Engineer: The surface this binder covers on the tail terminator is made of beta strands, the end of a helix and nearby loops. The binder is a 63-residue helical miniprotein.

Target: MSEHRMTITIGPLTCVFGNHNKAMGLKLHFHTAAVFLEYSVPVSGVQTAKHWGGHGFPSFEATNDALRDRVRELTAAPFEDATNEDVAWRLFQALKGFRHGSWDRYGGDYRLIGLDLDVVGVPDSIGHDDGTTRYTIKETS

Starting binder: MSKEKQELVKKLAEAGAKELRGEPEITIEAIVEVHKEYVKIGKEVGDLTIVSQAMNLVLKMLE

Computed backbone of the complex, before any changes:
């Protein structure tokens, strides 16, 4: 009955994070970034019909604000001994634990299945936003 | 970056460096508080790139 699932992408969730990696000789440095999150959510015929009595899926507007706040909370302190790849991974793992209270109304089977961390490149004489590096995590089953 | 944003970055970095030098030891907690303050300002001006630039300038000034 939950064989159909919808993919919802949330973002950009903008943030600034600091990181260093002593083993690689990388001193503490701060990056401006955007996080995008992919959620898999169920579409159920019977349960959906009851919840769709004129309303449909839970509103993601409140979820977007809460996720933005969570990302900024997670990035408030620098990441110790972390590359940008490690930061993306740590954000993904921490955000797997995120739940919004509105989700419980629909059984709560909302899964974080992906994250993109888009890091703004160092400004130079060539361009401003063209240097964005994207780190992508996808859940493989 | 605009000239106005460059001046804002300088002002933020000078203030942040002065604040951190006033501490007996520069702690992670102090850096977090400066970072949070800059994020508020970056949100107000609609550009978070000033935040990373100001933080990095602070760190350079403190070297």
């Amino acid at each position: 009955m939950s064989e159909h699932r919808m993919t919802i992408t949330i973002g950009p969730l903008t943030c600034v994070f600091g990181n260093h990696n002593k083993a690689m000789g990388l001193k503490l440095h701060f990056h401006t970034a955007a996080v995008f999150l992919e959620y898999s959510v169920p579409v159920s015929g019977v349960q959906t019909a009851k919840h769709w009595g004129g309303h449909g899926f839970p509103s993601f507007e409140a979820t977007n604000d809460a996720l933005r706040d969570r990302v900024r909370e997670l990035t408030a302190a620098p990441f110790e001994d972390a590359t940008n790849e490690d930061v993306a991974w740590r954000l993904f793992q921490a955000l797997k634990g995120f739940r919004h209270g509105s989700w419980d109304r629909y059984g709560g089977d909302y899964r974080l299945i992906g994250l993109d961390l888009d890091v703004v490149g160092v400004p130079d004489s060539i361009g401003h936003d063209d240097g964005t590096t994207r780190y992508t995590i996808k859940e493989t089953s | 970056m605009s000239k106005e944003k460059q001046e804002l970055v300088k002002k933020l970095a000078e203030a942040g460096a002065k604040e951190l030098r006033g501490e007996p030891e520069i702690t992670i907690e102090a850096i977090v508080e400066v970072h949070k303050e800059y994020v508020k300002i970056g949100k107000e001006v609609g550009d978070l790139t000033i935040v990373s630039q100001a933080m990095n300038l602070v760190l350079k000034m403190l070297e």

How do they meet?

Analyst: The binder's second helix lies against target V16, F30, R72, A76 and A77, while its third runs along target residues 28 to 32 and reaches 14 to 16. Every structure and binding effect here is computed, not measured. Each design is built on and compared with the best so far, called the template.

Engineer: Does N56Y leave the binder's affinity intact?

Analyst: No, predicted affinity drops sharply. Binder N56, on the third helix, rests against target H29 and F30, hydrogen-bonding to H29 and the F30 backbone. With tyrosine, no reliable bound arrangement emerges. A small amide probably fits this strand in a way that a bulky ring cannot.

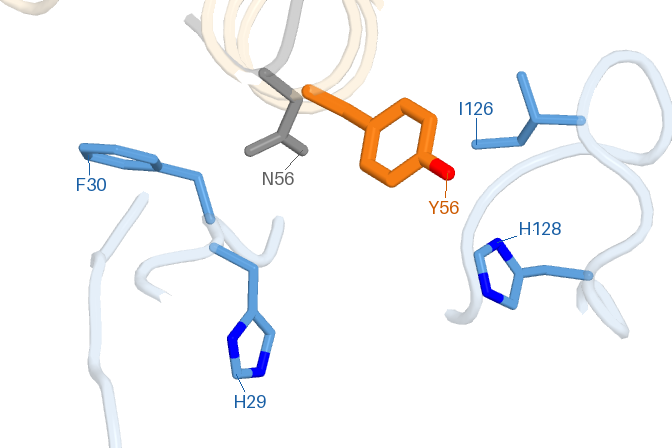
N56Y is shown with the old side chain gray, the new one orange, and target H29, F30, I126 and H128 blue. Here and below, any dashes link polar atoms that lie close in one sampled model; a bond that most other predictions lack is treated as absent in the text.

Engineer: Up, down, or flat: binding after H35Y with M55H?

Analyst: Far down, in the prediction. Binder H35, on the second helix, hydrogen-bonds to the backbones of target V16 and A76, and both it and binder M55 touch target F30. This design has no dependable placement, and the two mutations' effects cannot be separated.

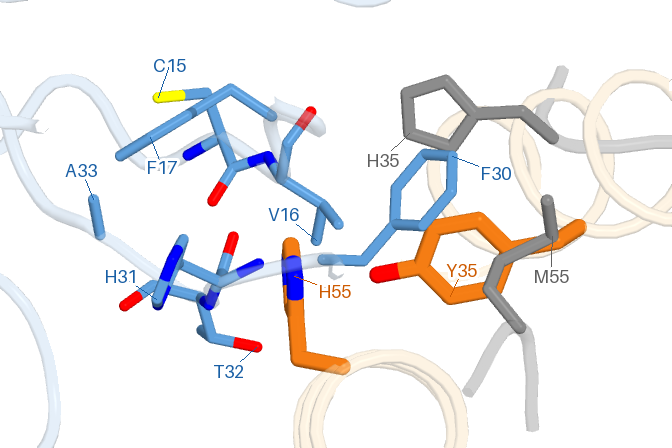
H35Y and M55H are laid onto the template's pose, near target V16, F30 and H31.

Engineer: Would you expect V32T with H35M to loosen the binder's hold?

Analyst: No, the modelled hold tightens, and this becomes the template. Binder T32 keeps valine's contact with target A77 but not A76. Binder M35 still touches target V16 and F30, without histidine's hydrogen bonds. Meanwhile, binder I28 gains target P78 and binder I31 gains target L28, nonpolar contacts that may outweigh the losses.

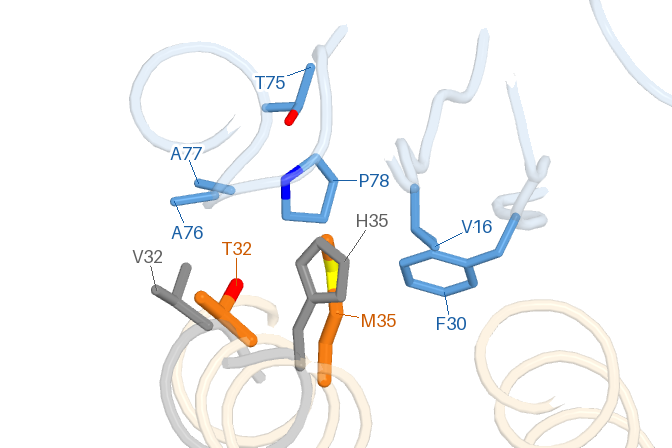
V32T and H35M appear with target V16, F30, A76, A77 and P78.

Engineer: Where does the design with T32S and N56H stand relative to the template?

Analyst: Far behind in predicted binding. Binder S32 only grazes target residues 76 to 78, where threonine sits against A77. Binder H56 gives up the bond to the target F30 backbone and merely brushes target D124, and binder M35 loses target V16. Either mutation could be responsible.

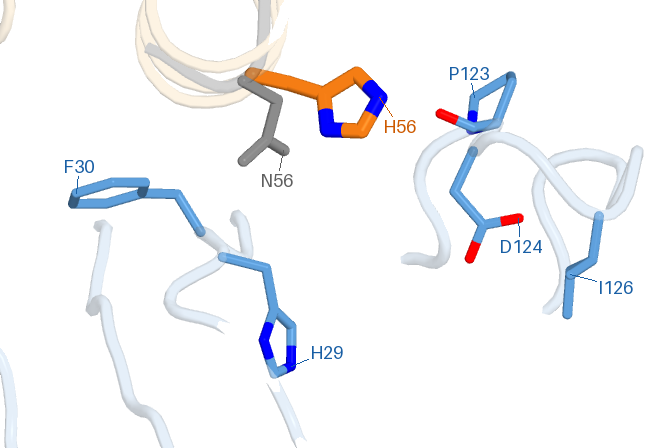
N56H is drawn with target H29, F30 and D124.

Engineer: So if I introduce M35H and Q53R, does binding go down?

Analyst: No, predicted binding goes up, making this the template. Restored binder H35 again bonds to the backbones of target V16 and A76. On the third helix, binder Q53 hardly reaches target V122, whereas R53 forms a salt bridge with target D129. Binder T32 and K36 also gain target A76. Both mutations add plausible interactions, so neither gets sole credit.

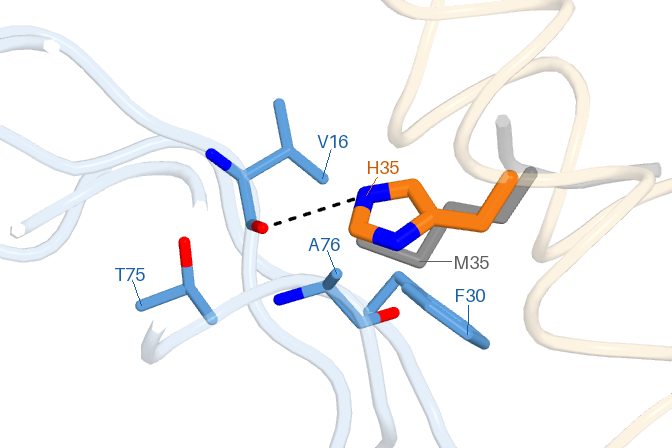
M35H is shown among target V16, F30, T75 and A76.

Engineer: Does L48W leave affinity intact?

Analyst: Yes, computed affinity is about the same, so L48 stays. This third-helix leucine touches target T14 and C15. Tryptophan hydrogen-bonds to target T14 and reaches V16 and R72, but binder K43 loses its contact with that arginine. The site seems to have room for a larger residue without rewarding it.

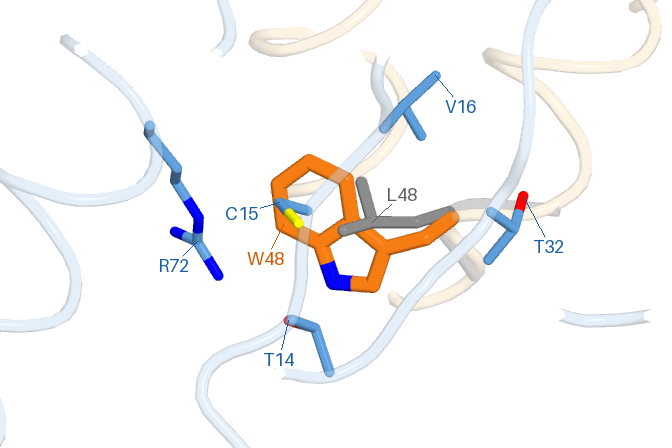
L48W appears beside target T14, C15, V16, T32 and R72.

Engineer: Is binding up, down, or flat after binder mutations T32Y and S52D?

Analyst: Predicted to be far down. Binder Y32 spreads beyond target A76 and A77 to F30 and P78, and binder D52 adds a bond to the backbone of target T32. But the binder shifts, and its H35 loses both backbone hydrogen bonds. The new contacts may come at the cost of better ones.

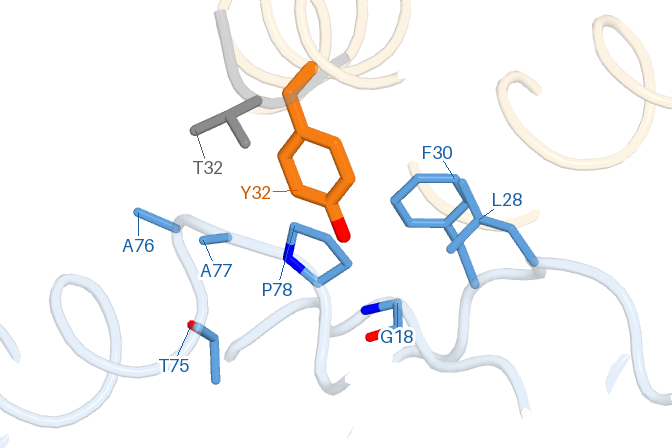
T32Y is drawn with target F30, A76, A77 and P78.

Engineer: Would you expect T32W with L48T to loosen the hold?

Analyst: Yes, the predicted hold loosens greatly. In the template, binder T32 meets target A76 and A77, and binder L48 meets target T14 and C15. The new design cannot be placed with confidence, so crowding by tryptophan and lost leucine packing are only possibilities.

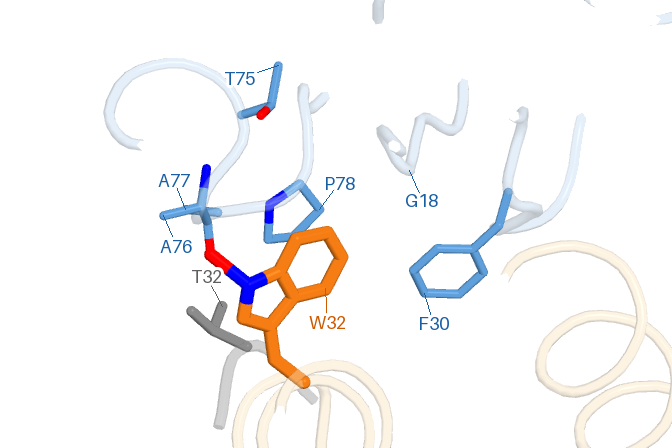
T32W is shown near target G18, F30, A76 and A77.

Engineer: Where does M55Y stand against the template?

Analyst: Far behind, by prediction. Binder M55, on the third helix, lies against target F30, and tyrosine leaves no trustworthy docking. As a lone mutation, it suggests that flexible, nonpolar methionine fits against that ring better than a rigid aromatic does.

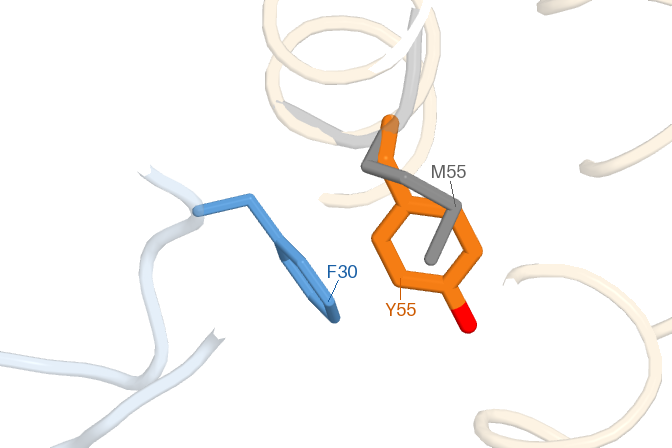
M55Y appears with target F30.

Engineer: If I introduce K43L and N56L, does binding go down?

Analyst: Yes, modelled binding drops. Binder L43 still touches target R72 and removes lysine's like charge, which ought to help. Binder L56, however, touches target H29 in place of F30, and its side chain cannot bond to the backbone. That loss is the likelier cause, though the pair does not isolate it.

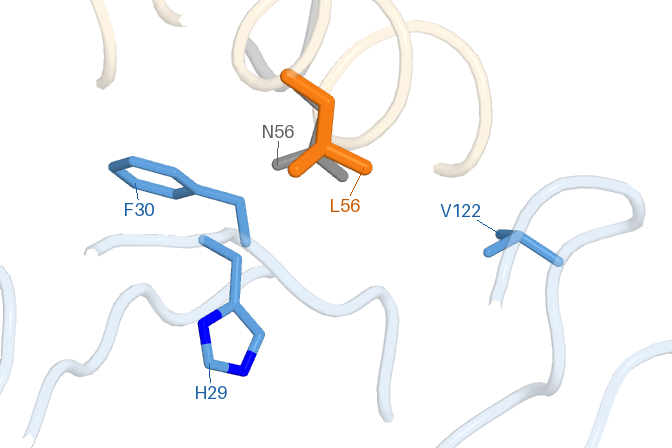
N56L is drawn beside target H29, F30 and V122.

Engineer: Does K43D leave affinity intact?

Analyst: Predicted affinity actually increases, and this becomes the template. Binder K43, on the second helix, holds a positive charge close to target R72. Aspartate replaces that likely repulsion with a salt bridge, and binder L48 also gains contact with target V16.

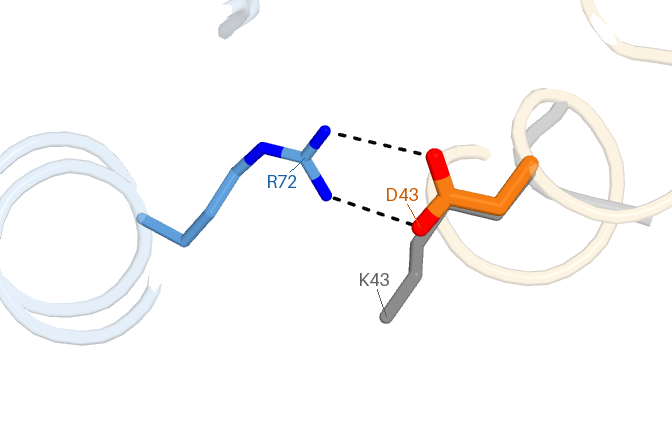
K43D is shown with target R72.

Engineer: Up, down, or flat after S52D with M55R?

Analyst: Steeply down, as computed. Binder D52 again adds a bond to the backbone of target T32, and R55, like methionine, touches target F30. Yet binder I31 trades target F30 for P78, and binder H35 loses its bond to target A76. Two charges beside a nonpolar ring may be costly to bury.

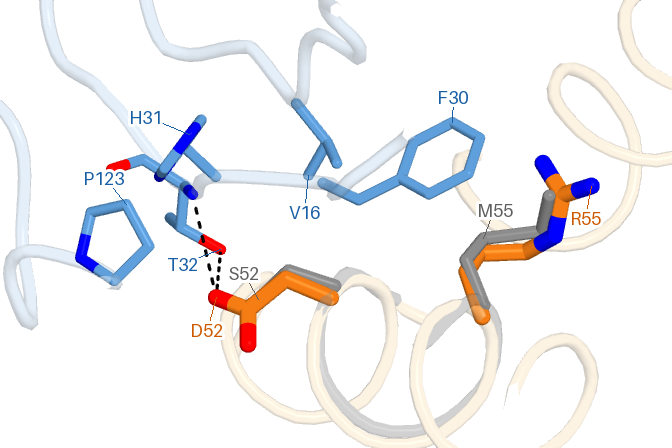
S52D and M55R appear with target V16, F30, H31 and T32.

Engineer: Would you expect K36R with L59F to loosen the hold?

Analyst: No, the expected hold is essentially unchanged, and the template stays. Binder position 36 still touches target A76, and position 59 still covers target L28 and F30, although binder I31 moves from target F30 to P78. Each mutation preserves its side chain's character, which may explain the tolerance.

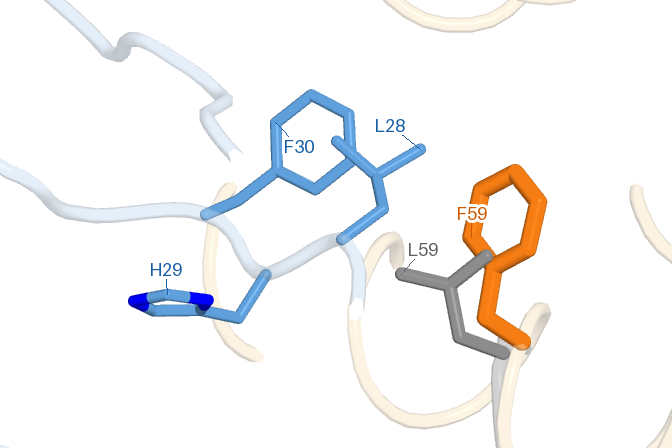
L59F is drawn with target L28, H29 and F30.

Engineer: Where does R53E stand relative to the template?

Analyst: About level in predicted binding, so R53 remains. In this template, binder R53 rests on target P123 without the earlier salt bridge, and glutamate makes no lasting contact. Tolerance of a charge reversal suggests that this position contributes little here.

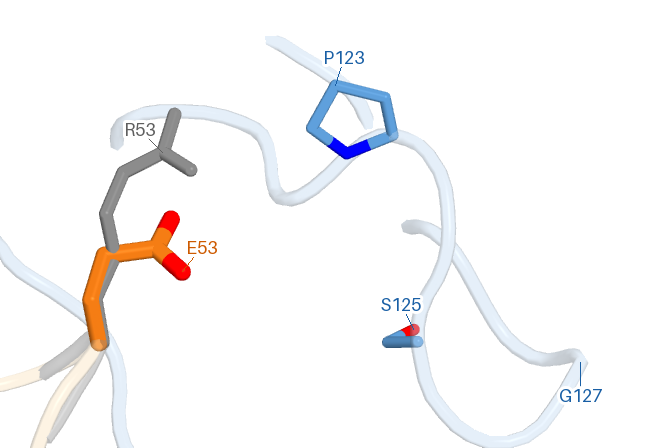
R53E is shown near target P123, S125 and G127.

Engineer: So if I introduce E44K, does binding go down?

Analyst: Yes, predicted binding falls a long way. Neither residue at this second-helix position consistently touches the target, yet the binder shifts. Its I28 and T32 leave target residues 76 to 78, while its H35 bonds to the backbone of target T75 and its Y38 to that of target V16. The contacts do not explain why it moves.

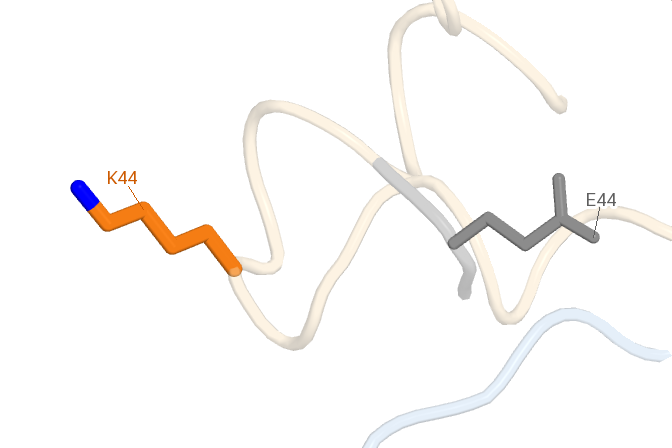
E44K is shown with the old binder laid onto the new pose and no target residue close enough to draw.

Engineer: Does S52P leave affinity intact?

Analyst: Yes, modelled affinity is roughly intact, and serine is kept. Proline loses serine's hydrogen bond to target T32, and binder L48 and T49 lose their links to that residue too. It nestles against target V16, F30, H31 and T32, however, and that packing may compensate, even though proline often strains a helix.

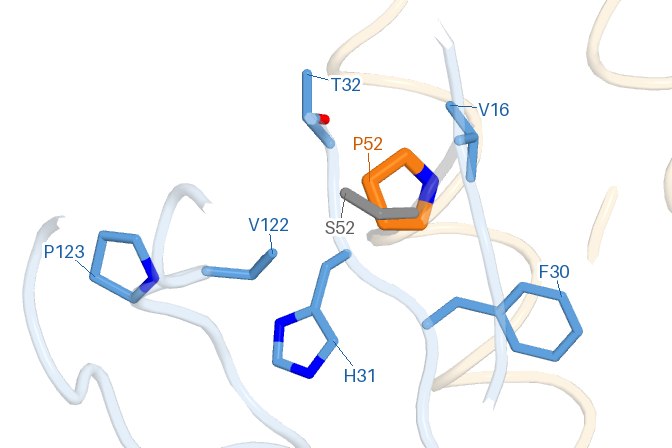
S52P appears among target V16, F30, H31 and T32.

Engineer: Up, down, or flat: binding after R53S with M55R?

Analyst: Far down, in the model. Binder S53 loses target P123, while R55 touches target V16 as well as F30. Binder I31 loses target F30, binder T32 loses target A77, and binder H35 loses its bond to target A76. Since position 53 tolerates glutamate, suspicion falls on M55R, though it is not tested alone.

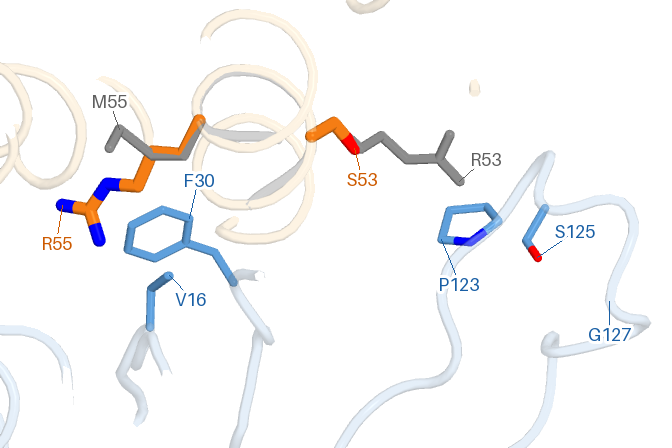
R53S and M55R are drawn with target V16, F30 and P123.

Engineer: Would you expect D43Q to loosen the hold?

Analyst: No, the computed hold is about the same, and D43 stays. Glutamine replaces the salt bridge to target R72 with a hydrogen bond. The benefit of K43D may therefore lie in exchanging a like charge for a compatible polar partner, with no negative charge required.

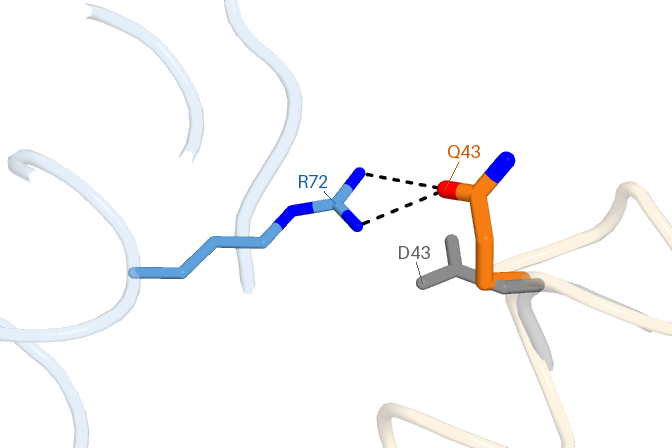
D43Q is shown beside target R72.

Engineer: Where does the design with K11L and E37Q stand?

Analyst: Level with the template in predicted binding, so neither mutation is kept. Binder positions 11 and 37, on the first and second helices, make no persistent target contact before or after, which fits the lack of effect.

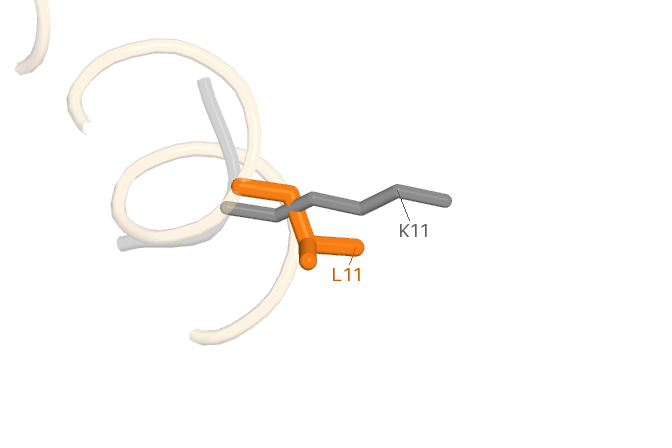
K11L is shown with no target residue near enough to draw.

Engineer: Which design is best overall?

Analyst: The one carrying V32T, K43D and Q53R, with H35 as in the start. Its predicted binding is far better than the starting binder's, and its interface is modelled with confidence.

Final binder: MSKEKQELVKKLAEAGAKELRGEPEITIEAITEVHKEYVKIGDEVGDLTIVSRAMNLVLKMLE

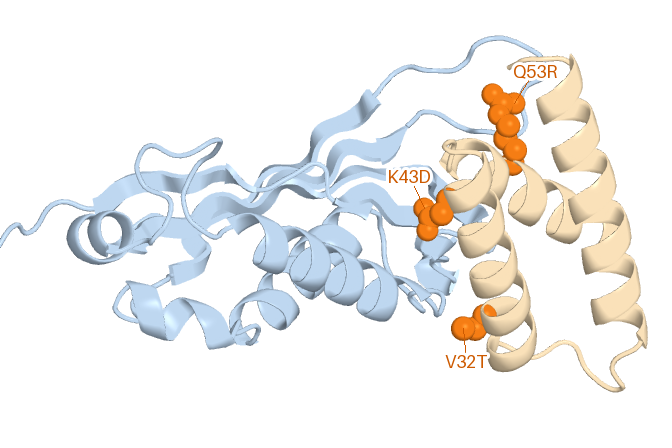
The whole complex shows the target in pale blue and the binder in pale orange, with the side chains from V32T, K43D and Q53R as orange spheres.

Engineer: What does this target want from a binder?

Analyst: The predictions favor nonpolar cover for target V16, L28 and F30, supplied by binder I31, L48, V51, M55 and L59. Flexible methionine is preferred at 55, while 48 and 59 can accept larger aromatic residues. They also favor side chains that bond to the target's backbone: a small amide at binder 56 and histidine at 35, although methionine at 35 features in one improved design. Beside target A76 and A77, the best design has a compact threonine at binder 32. Opposite target R72, binder 43 does best as aspartate or glutamine, and binder 52 suits a small, uncharged serine or proline.

They argue against tyrosine at binder 55 or 56 and lysine at 43. On the less certain evidence of paired mutations, they also disfavor large rings at 32 and charges at 52 or 55. Lysine at binder 44 is disfavored too, even though that position has no regular contact with the target.